The starting design is a nanobody against a DUF6894 domain-containing protein from Sphingomonadales.

Target sequence: MPHFYFHFENQGVQVKDEHGLQLPDAEAAWYQAVRSARDLIRAERTIGCGWSGQWVQIEDEGGVPVDRIPLEEIARYAGGV

Starting nanobody: EVQLQASGGGLVQAGGSLRLSCAASGRTKFRSIMAWFRQAPGKEREFVTAIFWVDGSTSYTDSVKGRFTISRDNAKNTVYLEMNSLKPEDTAVYYCATARYGFEDLIGRPDFYDYWGQGTQVTVSS

This is the structural model for those sequences.
């Protein structure tokens, strides 16, 4: 099963995921990242906390980019009324 | 951009069955959810069912649970709605819709979905 890595970026500074996850394919990795980002955003309860400039960069084992997910975009839906 | 084409509607007697299809084309990768909504004459568009693309989990409105089944074919980028035991109150235009970031608690909100098909008419006669 392939490995995928989920690097966090904040204002251009990246924190690398050294462990990764075994997932069936890139779409599964993307789905996992979206749901994990939602859970992070919903758990965060800081008034005035913005998600601008924050991203999850998904890469495969070879460092090939899969997708780049802006947390600001997910926050639009994760904060729903 | 995504284009959705809903088809399979028609006229059927109460107790009958229909199968709707929603074919997706364009930029279809990395979308969380496909859903069916319906709109009866003089009523607002209402949620019917949804399927989460990757894990295949489903949700149904109470009035169709046990009678309707949503499924998908990843190879064809197509979602199906099998409608059984149809009732006159199921008469509506059925719309398929998709959202990039799909979350279980928001699936019933039409403003959650960014692309919609044109709809297909389902008419159930008594």
């Amino acid at each position: 099963m392939p490995h995928f890595y989920f690097h966090f970026e904040n204002q251009g500074v990246q924190v690398k995921d050294e462990h990764g996850l075994q997932l069936p394919d890139a779409e599964a990795a993307w789905y996992q990242a979206v749901r994990s980002a939602r859970d992070l955003i919903r758990a965060e309860r800081t008034i005035g906390c913005g998600w601008s400039g924050q991203w999850v960069q998904i890469e495969d084992e070879g460092g090939v980019p899969v997708d780049r997910i802006p947390l600001e975009e997910i926050a639009r839906y994760a904060g729903g009324v | 951009e995504v284009q959705l084409q809903a088809s399979g509607g028609g006229l059927v007697q109460a107790g009958g069955s229909l199968r709707l299809s929603c074919a997706a084309s364009g930029r279809t990768k990395f979308r969380s959810i496909m859903a069916w909504f319906r709109q009866a004459p003089g009523k607002e568009r209402e949620f019917v069912t949804a399927i989460f693309w990757v894990d295949g989990s489903t949700s149904y409105t109470d009035s169709v649970k046990g009678r309707f089944t949503i499924s998908r074919d990843n190879a064809k980028n197509t979602v199906y709605l099998e409608m059984n035991s149809l009732k006159p109150e199921d008469t509506a235009v059925y719309y398929c819709a998709t959202a990039r970031y799909g979350f279980e608690d928001l699936i019933g909100r039409p403003d959650f979905y960014d692309y919609w098909g044109q709809g297909t008419q389902v008419t159930v006669s008594s």

All structures and binding outcomes here are computational estimates, and none has been measured. Numbering is sequential along each chain, with no antibody scheme applied.

The nanobody sits on a mostly helical surface. In CDR3, Tyr101, Phe103, Leu106 and Phe112 cover a patch formed by target Trp30, Val34, Ile74 and Tyr77, while Glu104 and Asp105 pair with target Arg35, Arg38 and Arg42. CDR1 lies against target Trp30, and CDR2 against target Tyr31. Each candidate is built on the best design so far, called the parent.

The first candidate is Phe30→Pro/Asp111→Glu. In CDR1, Phe30 rests on target Glu27, Trp30, Val66 and Asp67, while Asp111 in CDR3 has no stable contact. Predicted binding increases, and both substitutions are kept. Pro30 makes no lasting contact, but neighbouring Arg31 now lies on target Trp30 and forms salt bridges with target Glu27 and Asp67. Binder Arg100 gives up target Trp30 and Asp67, and the Glu111 backbone hydrogen-bonds to target Arg76. The new charge pairing may explain the gain, though neither substitution can be credited alone.

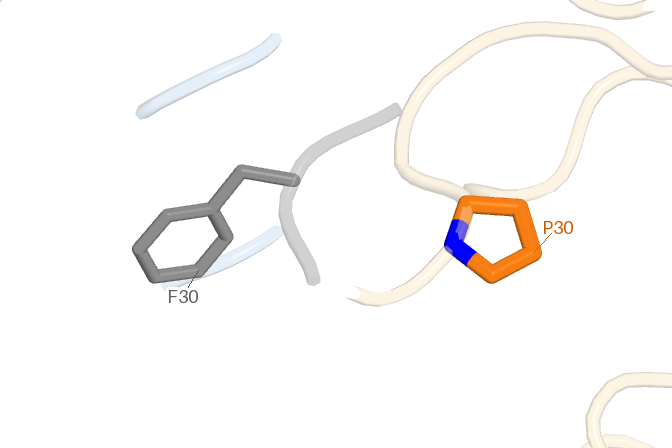
Phe30→Pro, with the old binder overlaid on the new pose, the old side chain gray and the new orange; target residues, blue in close-ups, are too distant to appear. Here and below, any dashes link polar atoms that lie close in one sampled model; the discussion ignores those that don't recur across predictions.

Next, Gly102→Leu adds a side chain at a CDR3 position with no regular target contact. Per the model, it probably impairs recognition severely. No reliable binding pose emerges, so the cause is uncertain; leucine may fit poorly in the stretch of loop between binder Tyr101 and Phe103.

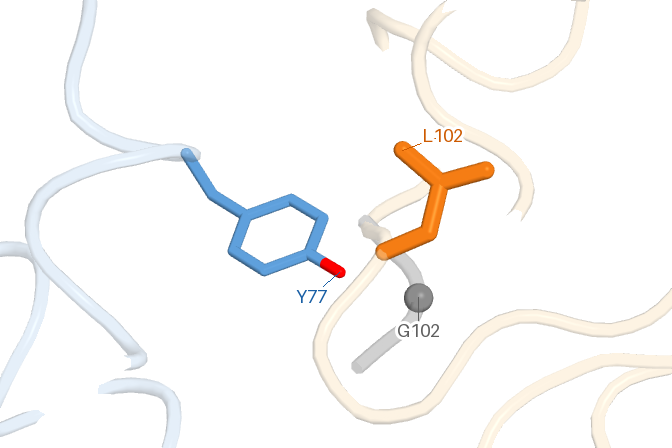
Gly102→Leu, overlaid on the parent's pose, with target Tyr77.

Gly102→Asn/Phe103→Pro changes the same glycine along with the ring that lies against target Val34, Arg38 and Tyr77. The pair is predicted to compromise affinity heavily, and the nanobody cannot be placed with confidence. Loss of the ring's packing is a plausible cause, but either substitution could also reshape the loop.

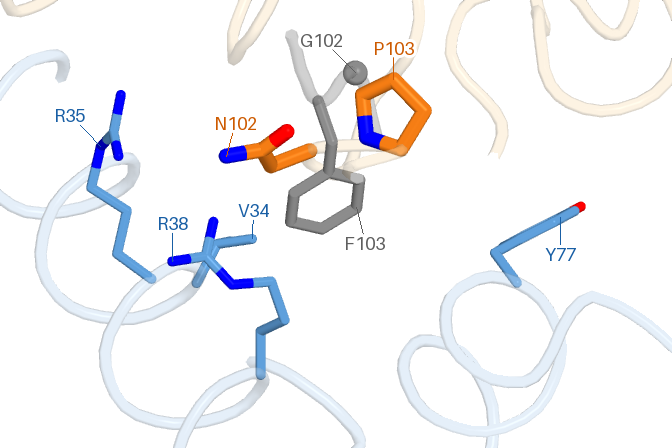
Gly102→Asn/Phe103→Pro with target Val34, Arg35, Arg38 and Tyr77.

Asp55→Phe replaces a CDR2 residue that hydrogen-bonds to target Tyr31 in the starting design but has no stable contact in the parent. Against the parent, computed affinity is far lower, with no dependable pose. The parent's contacts do not explain so large a loss.

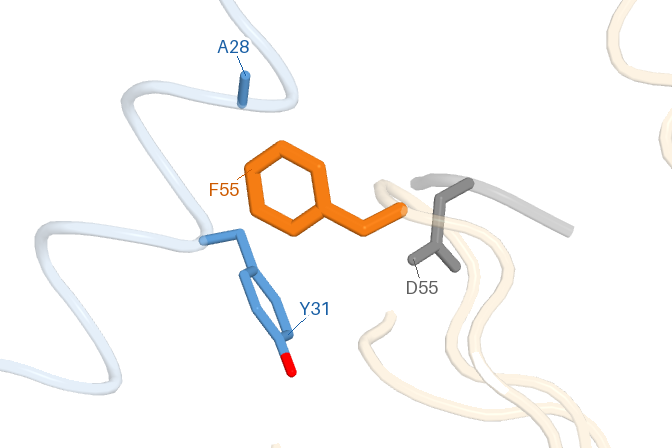
Asp55→Phe with target Ala28 and Tyr31.

Leu106→Trp/Glu111→Ser/Asp114→Tyr alters the later part of CDR3. Leu106 leans on target Tyr77, while target Arg76 is held by the Glu111 backbone and a salt bridge from Asp114. Predicted binding drops sharply, and the pose is unresolved. Crowding by tryptophan or loss of the charge pair could be responsible.

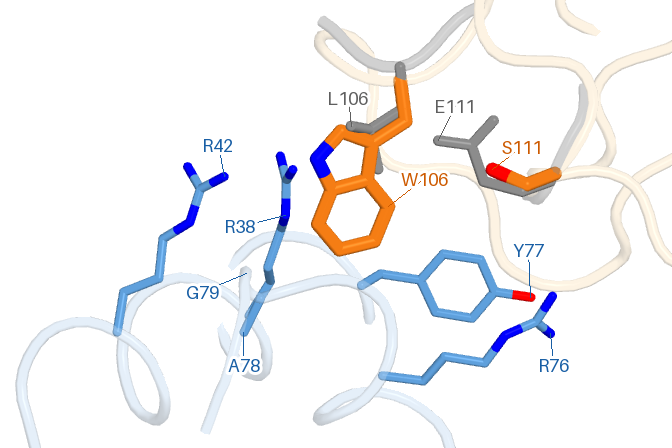
Leu106→Trp and Glu111→Ser on the parent's pose, with target Arg38, Arg42, Arg76 and Tyr77.

Asp105→Phe exchanges the CDR3 carboxylate that bridges target Arg38 and Arg42 for an aromatic ring. The model suggests greatly impaired recognition and offers no trustworthy pose. This lone substitution suggests that the target's arginines favor a negative partner over added hydrophobic surface.

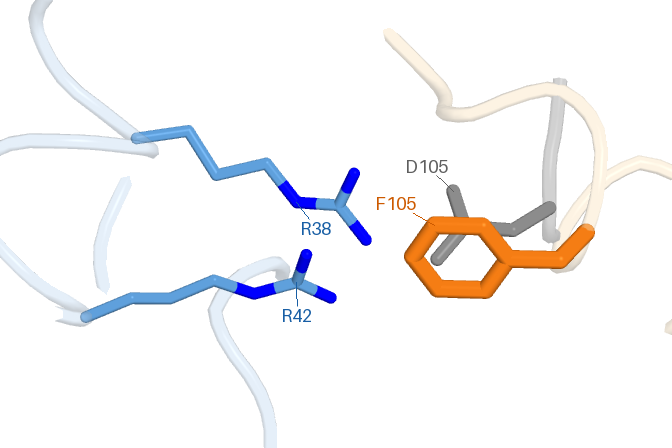
Asp105→Phe on the parent's pose, with target Arg38 and Arg42.

Phe112→Glu puts an acid where CDR3 packs against target Tyr77. It is expected to cost a great deal of affinity, and no convincing pose is found. A short, charged side chain is probably a poor cover for the tyrosine ring.

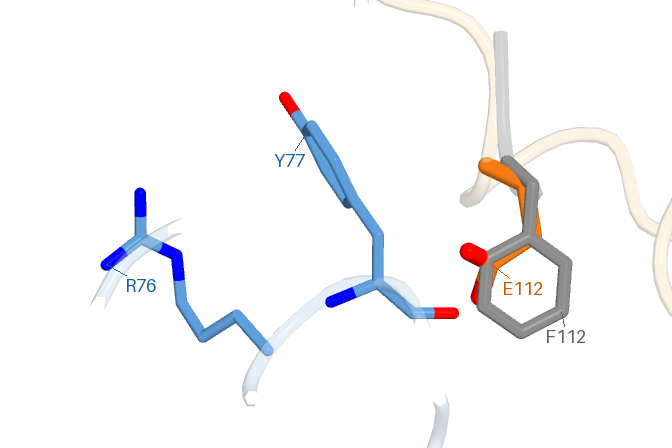
Phe112→Glu with target Arg76 and Tyr77.

Val54→Trp/Tyr101→Asn/Asp114→Tyr spans CDR2 and CDR3. Val54 touches target Tyr31, and Asp114 pairs with target Arg76. Tyr101 nestles among target Trp30, Val34, Glu73, Ile74 and Tyr77, hydrogen-bonding to that glutamate. Modelled affinity is far below the parent's, with the binding mode uncertain. Asparagine probably cannot fill the tyrosine's space, although the other substitutions may contribute.

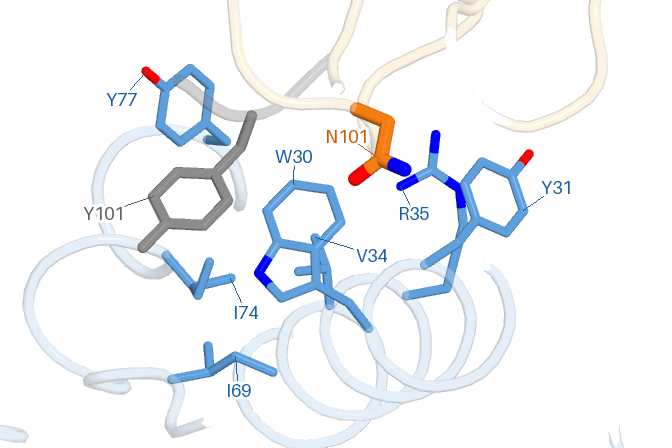
Tyr101→Asn on the parent's pose, with target residues including Trp30, Val34, Ile74 and Tyr77.

Tyr101→Ile/Glu111→Asp puts an aliphatic side chain in the same niche and restores the starting residue where the backbone meets target Arg76. The computed result is a large decrease in binding, again without a reliable pose. Because the starting design docks with Asp111, isoleucine is the likelier cause: it is hydrophobic but lacks tyrosine's reach, flat ring and hydroxyl.

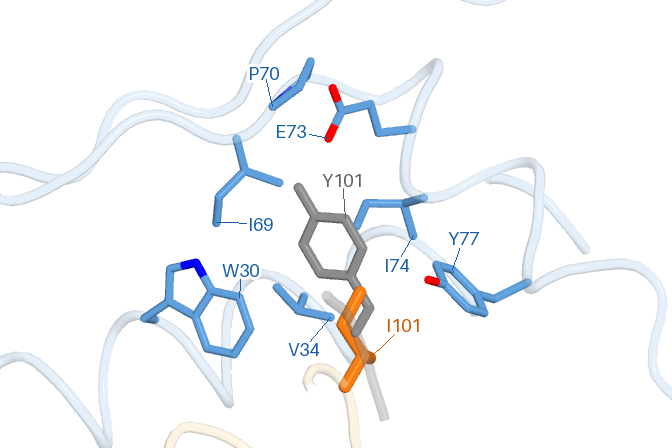
Tyr101→Ile with target Trp30, Val34, Glu73, Ile74 and Tyr77.

Trp53→Leu shrinks a CDR2 residue that has no persistent contact with the target. According to the model, it probably enhances recognition, and it joins the parent. Leu53 makes no persistent contact either, so the contacts do not explain the gain; an indirect effect on loop shape is possible.

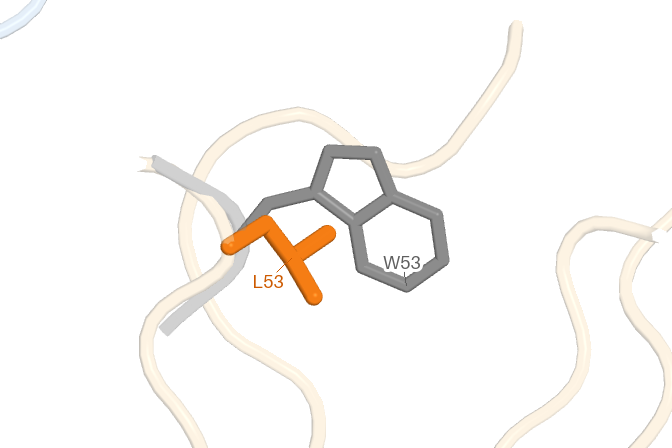
Trp53→Leu, with no target residue near enough to draw.

Gly102→Leu is now made in this new parent, where the glycine backbone hydrogen-bonds to target Arg35. It is predicted to weaken affinity greatly. Leu102 only grazes target Tyr77, and the backbone bond is gone. Binder Glu104 gains a salt bridge to target Arg38, but Tyr101 loses its hydrogen bond to target Glu73 and Phe103 comes off target Arg35. Leucine seems to disturb its neighbours while adding little packing.

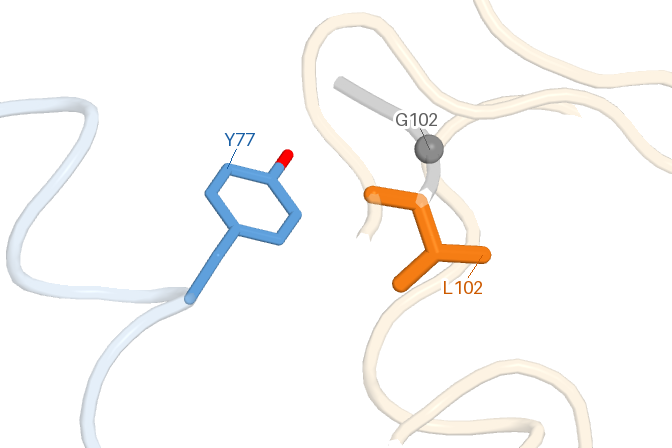
Gly102→Leu in the Leu53 background, with target Tyr77.

Phe103→Arg replaces the CDR3 ring now lying against target Val34, Arg35, Arg38 and Tyr77. Relative to the parent, predicted affinity is much lower, and no pose is well supported. Phenylalanine can pack along the nonpolar stems of the target's arginines, whereas another arginine probably brings repulsion.

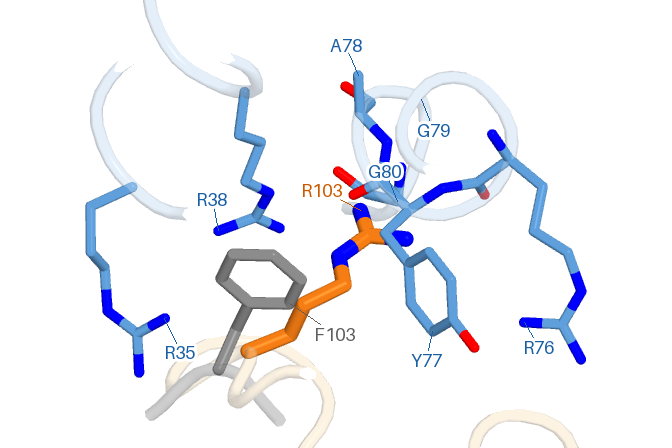
Phe103→Arg on the parent's pose, with target residues including Arg35, Arg38, Arg76 and Tyr77.

Gly102→Pro/Phe112→Lys/Asp114→Glu lies wholly in CDR3. The Gly102 backbone bonds to target Arg35, Phe112 rests on target Tyr77, and Asp114 pairs with target Arg76. Predicted binding rises, and all three substitutions are carried forward. Pro102 keeps the backbone bond and adds packing against target Trp30, Tyr31 and Val34. Lys112 still lies on target Tyr77 and adds hydrogen bonds to it, involving each residue's backbone. Glu114 has no stable contact. Elsewhere, binder Arg100 packs against target Glu73, Phe103 reaches target Ile74, and Glu104 pairs with target Arg38. Proline's compact ring may fill a gap while stiffening the loop, and lysine offers both a nonpolar stem and a polar tip, but their contributions cannot be separated.

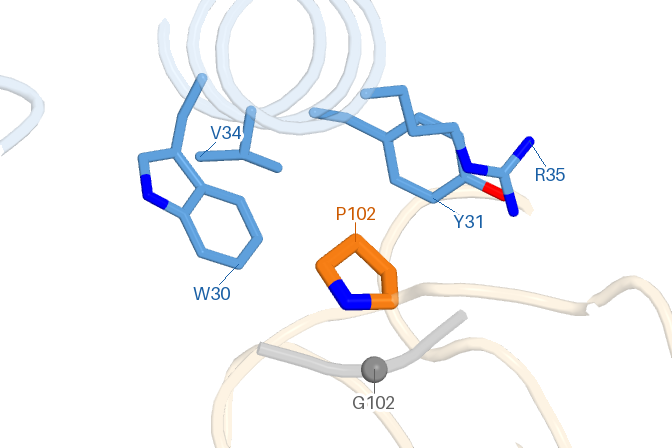
Gly102→Pro with target Trp30, Tyr31, Val34 and Arg35.

Phe52→Ala/Val54→Pro/Lys112→Arg follows. In CDR2, Phe52 brushes target Tyr31 and Arg35, and Val54 sits against target Glu27 and Tyr31; in CDR3, Lys112 holds target Tyr77. Per the model, recognition probably suffers badly. Ala52 and Pro54 retain only target Tyr31. Arg112 bonds to the backbone of target Tyr77 and Gly80 but packs against the glycine instead of the tyrosine. Binder Phe103 also loses target Arg35, and Leu106 loses target Tyr77, so thinner packing across the site is the likely cause.

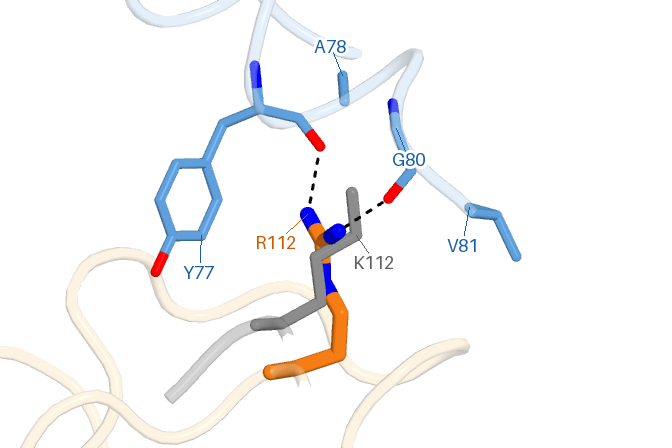
Lys112→Arg with target Tyr77, Ala78, Gly80 and Val81.

Arg109→Leu/Lys112→Val makes two basic CDR3 positions hydrophobic. Arg109 only skims target Val81, whereas Lys112 packs and hydrogen-bonds at target Tyr77. The pair is predicted to compromise affinity, though less drastically than the previous candidate. Leu109 has no stable contact and Val112 scarcely reaches the tyrosine. Binder Val54, Phe103 and Leu106 lose their packing against target Glu27, Arg35 and Tyr77, respectively. Valine may be too short to stand in for lysine, but its effect is not isolated.

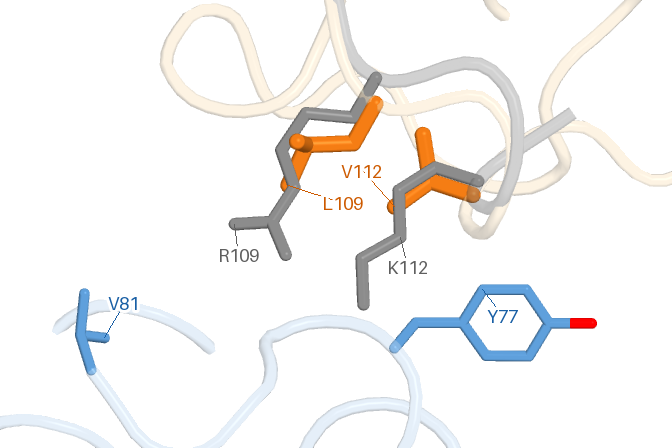
Arg109→Leu/Lys112→Val with target Tyr77 and Val81.

Ser32→Gly/Val54→Thr/Ala99→Arg makes one change in each CDR. Ser32 lightly touches target Trp30, Val54 packs against target Glu27 and Tyr31, and Ala99 just reaches target Tyr77. Computed affinity is far lower than the parent's. Gly32 loses its contact, Thr54 keeps only target Tyr31, and Arg99 stays marginal. Binder Glu114 gains a hydrogen bond to target Tyr77, but Arg100 stops packing against target Glu73, and both the Pro102 bond and the Phe103 packing at target Arg35 disappear. The bulky arginine may displace CDR3, though any of the three could contribute.

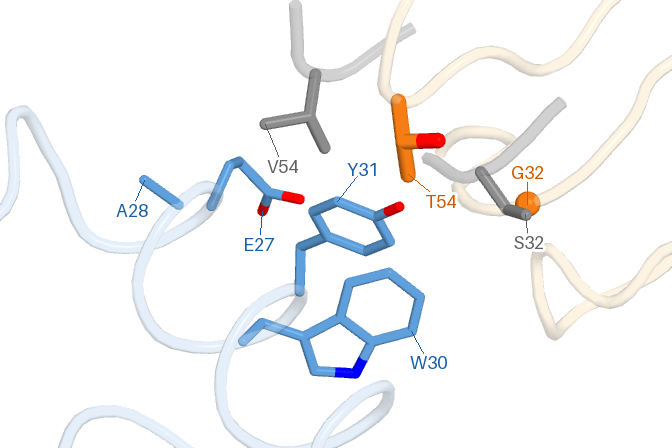
Ser32→Gly and Val54→Thr with target Glu27, Ala28, Trp30 and Tyr31.

The best design overall is Phe30→Pro/Trp53→Leu/Gly102→Pro/Asp111→Glu/Phe112→Lys/Asp114→Glu. Its predicted binding is far better than the starting design's, and its modelled interface is moderately confident.

Final nanobody: EVQLQASGGGLVQAGGSLRLSCAASGRTKPRSIMAWFRQAPGKEREFVTAIFLVDGSTSYTDSVKGRFTISRDNAKNTVYLEMNSLKPEDTAVYYCATARYPFEDLIGRPEKYEYWGQGTQVTVSS

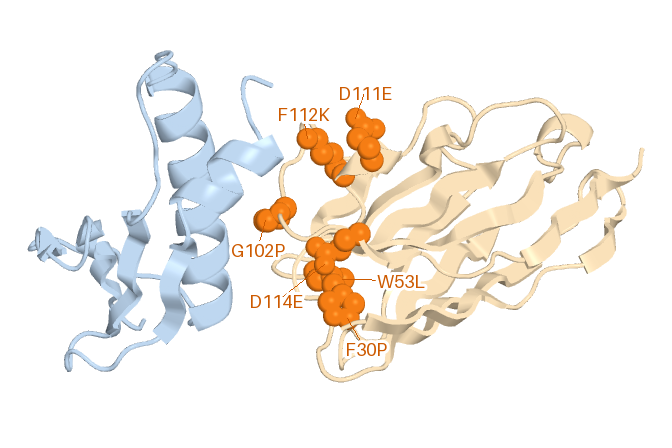
The final complex, with the target pale blue, the nanobody pale orange and side chains that differ from the start as orange spheres.

For this target, the predictions favor a CDR3 with an aromatic core and an acidic edge. Binder Tyr101 fills the niche around target Trp30, Val34, Ile74 and Tyr77 and bonds to target Glu73, while Phe103 packs beside target Arg35 and Arg38. Binder Glu104 and Asp105 supply negative charge for those arginines and target Arg42. The best design also has a compact proline at 102, with Leu106 and Lys112 against target Tyr77, although the proline and lysine are supported only as part of a combined change. Outside CDR3, binder Arg31 pairs with target Glu27 and Asp67, and Val54 and Asp55 hold target Tyr31. Leucine is preferred to tryptophan at binder position 53, for reasons unknown.

Single substitutions in the binder argue against leucine at 102, arginine at 103, phenylalanine at 55 or 105, and glutamate at 112. Combined ones suggest, less firmly, avoiding the replacement of Tyr101 and any change that loosens packing against target Arg35 and Tyr77.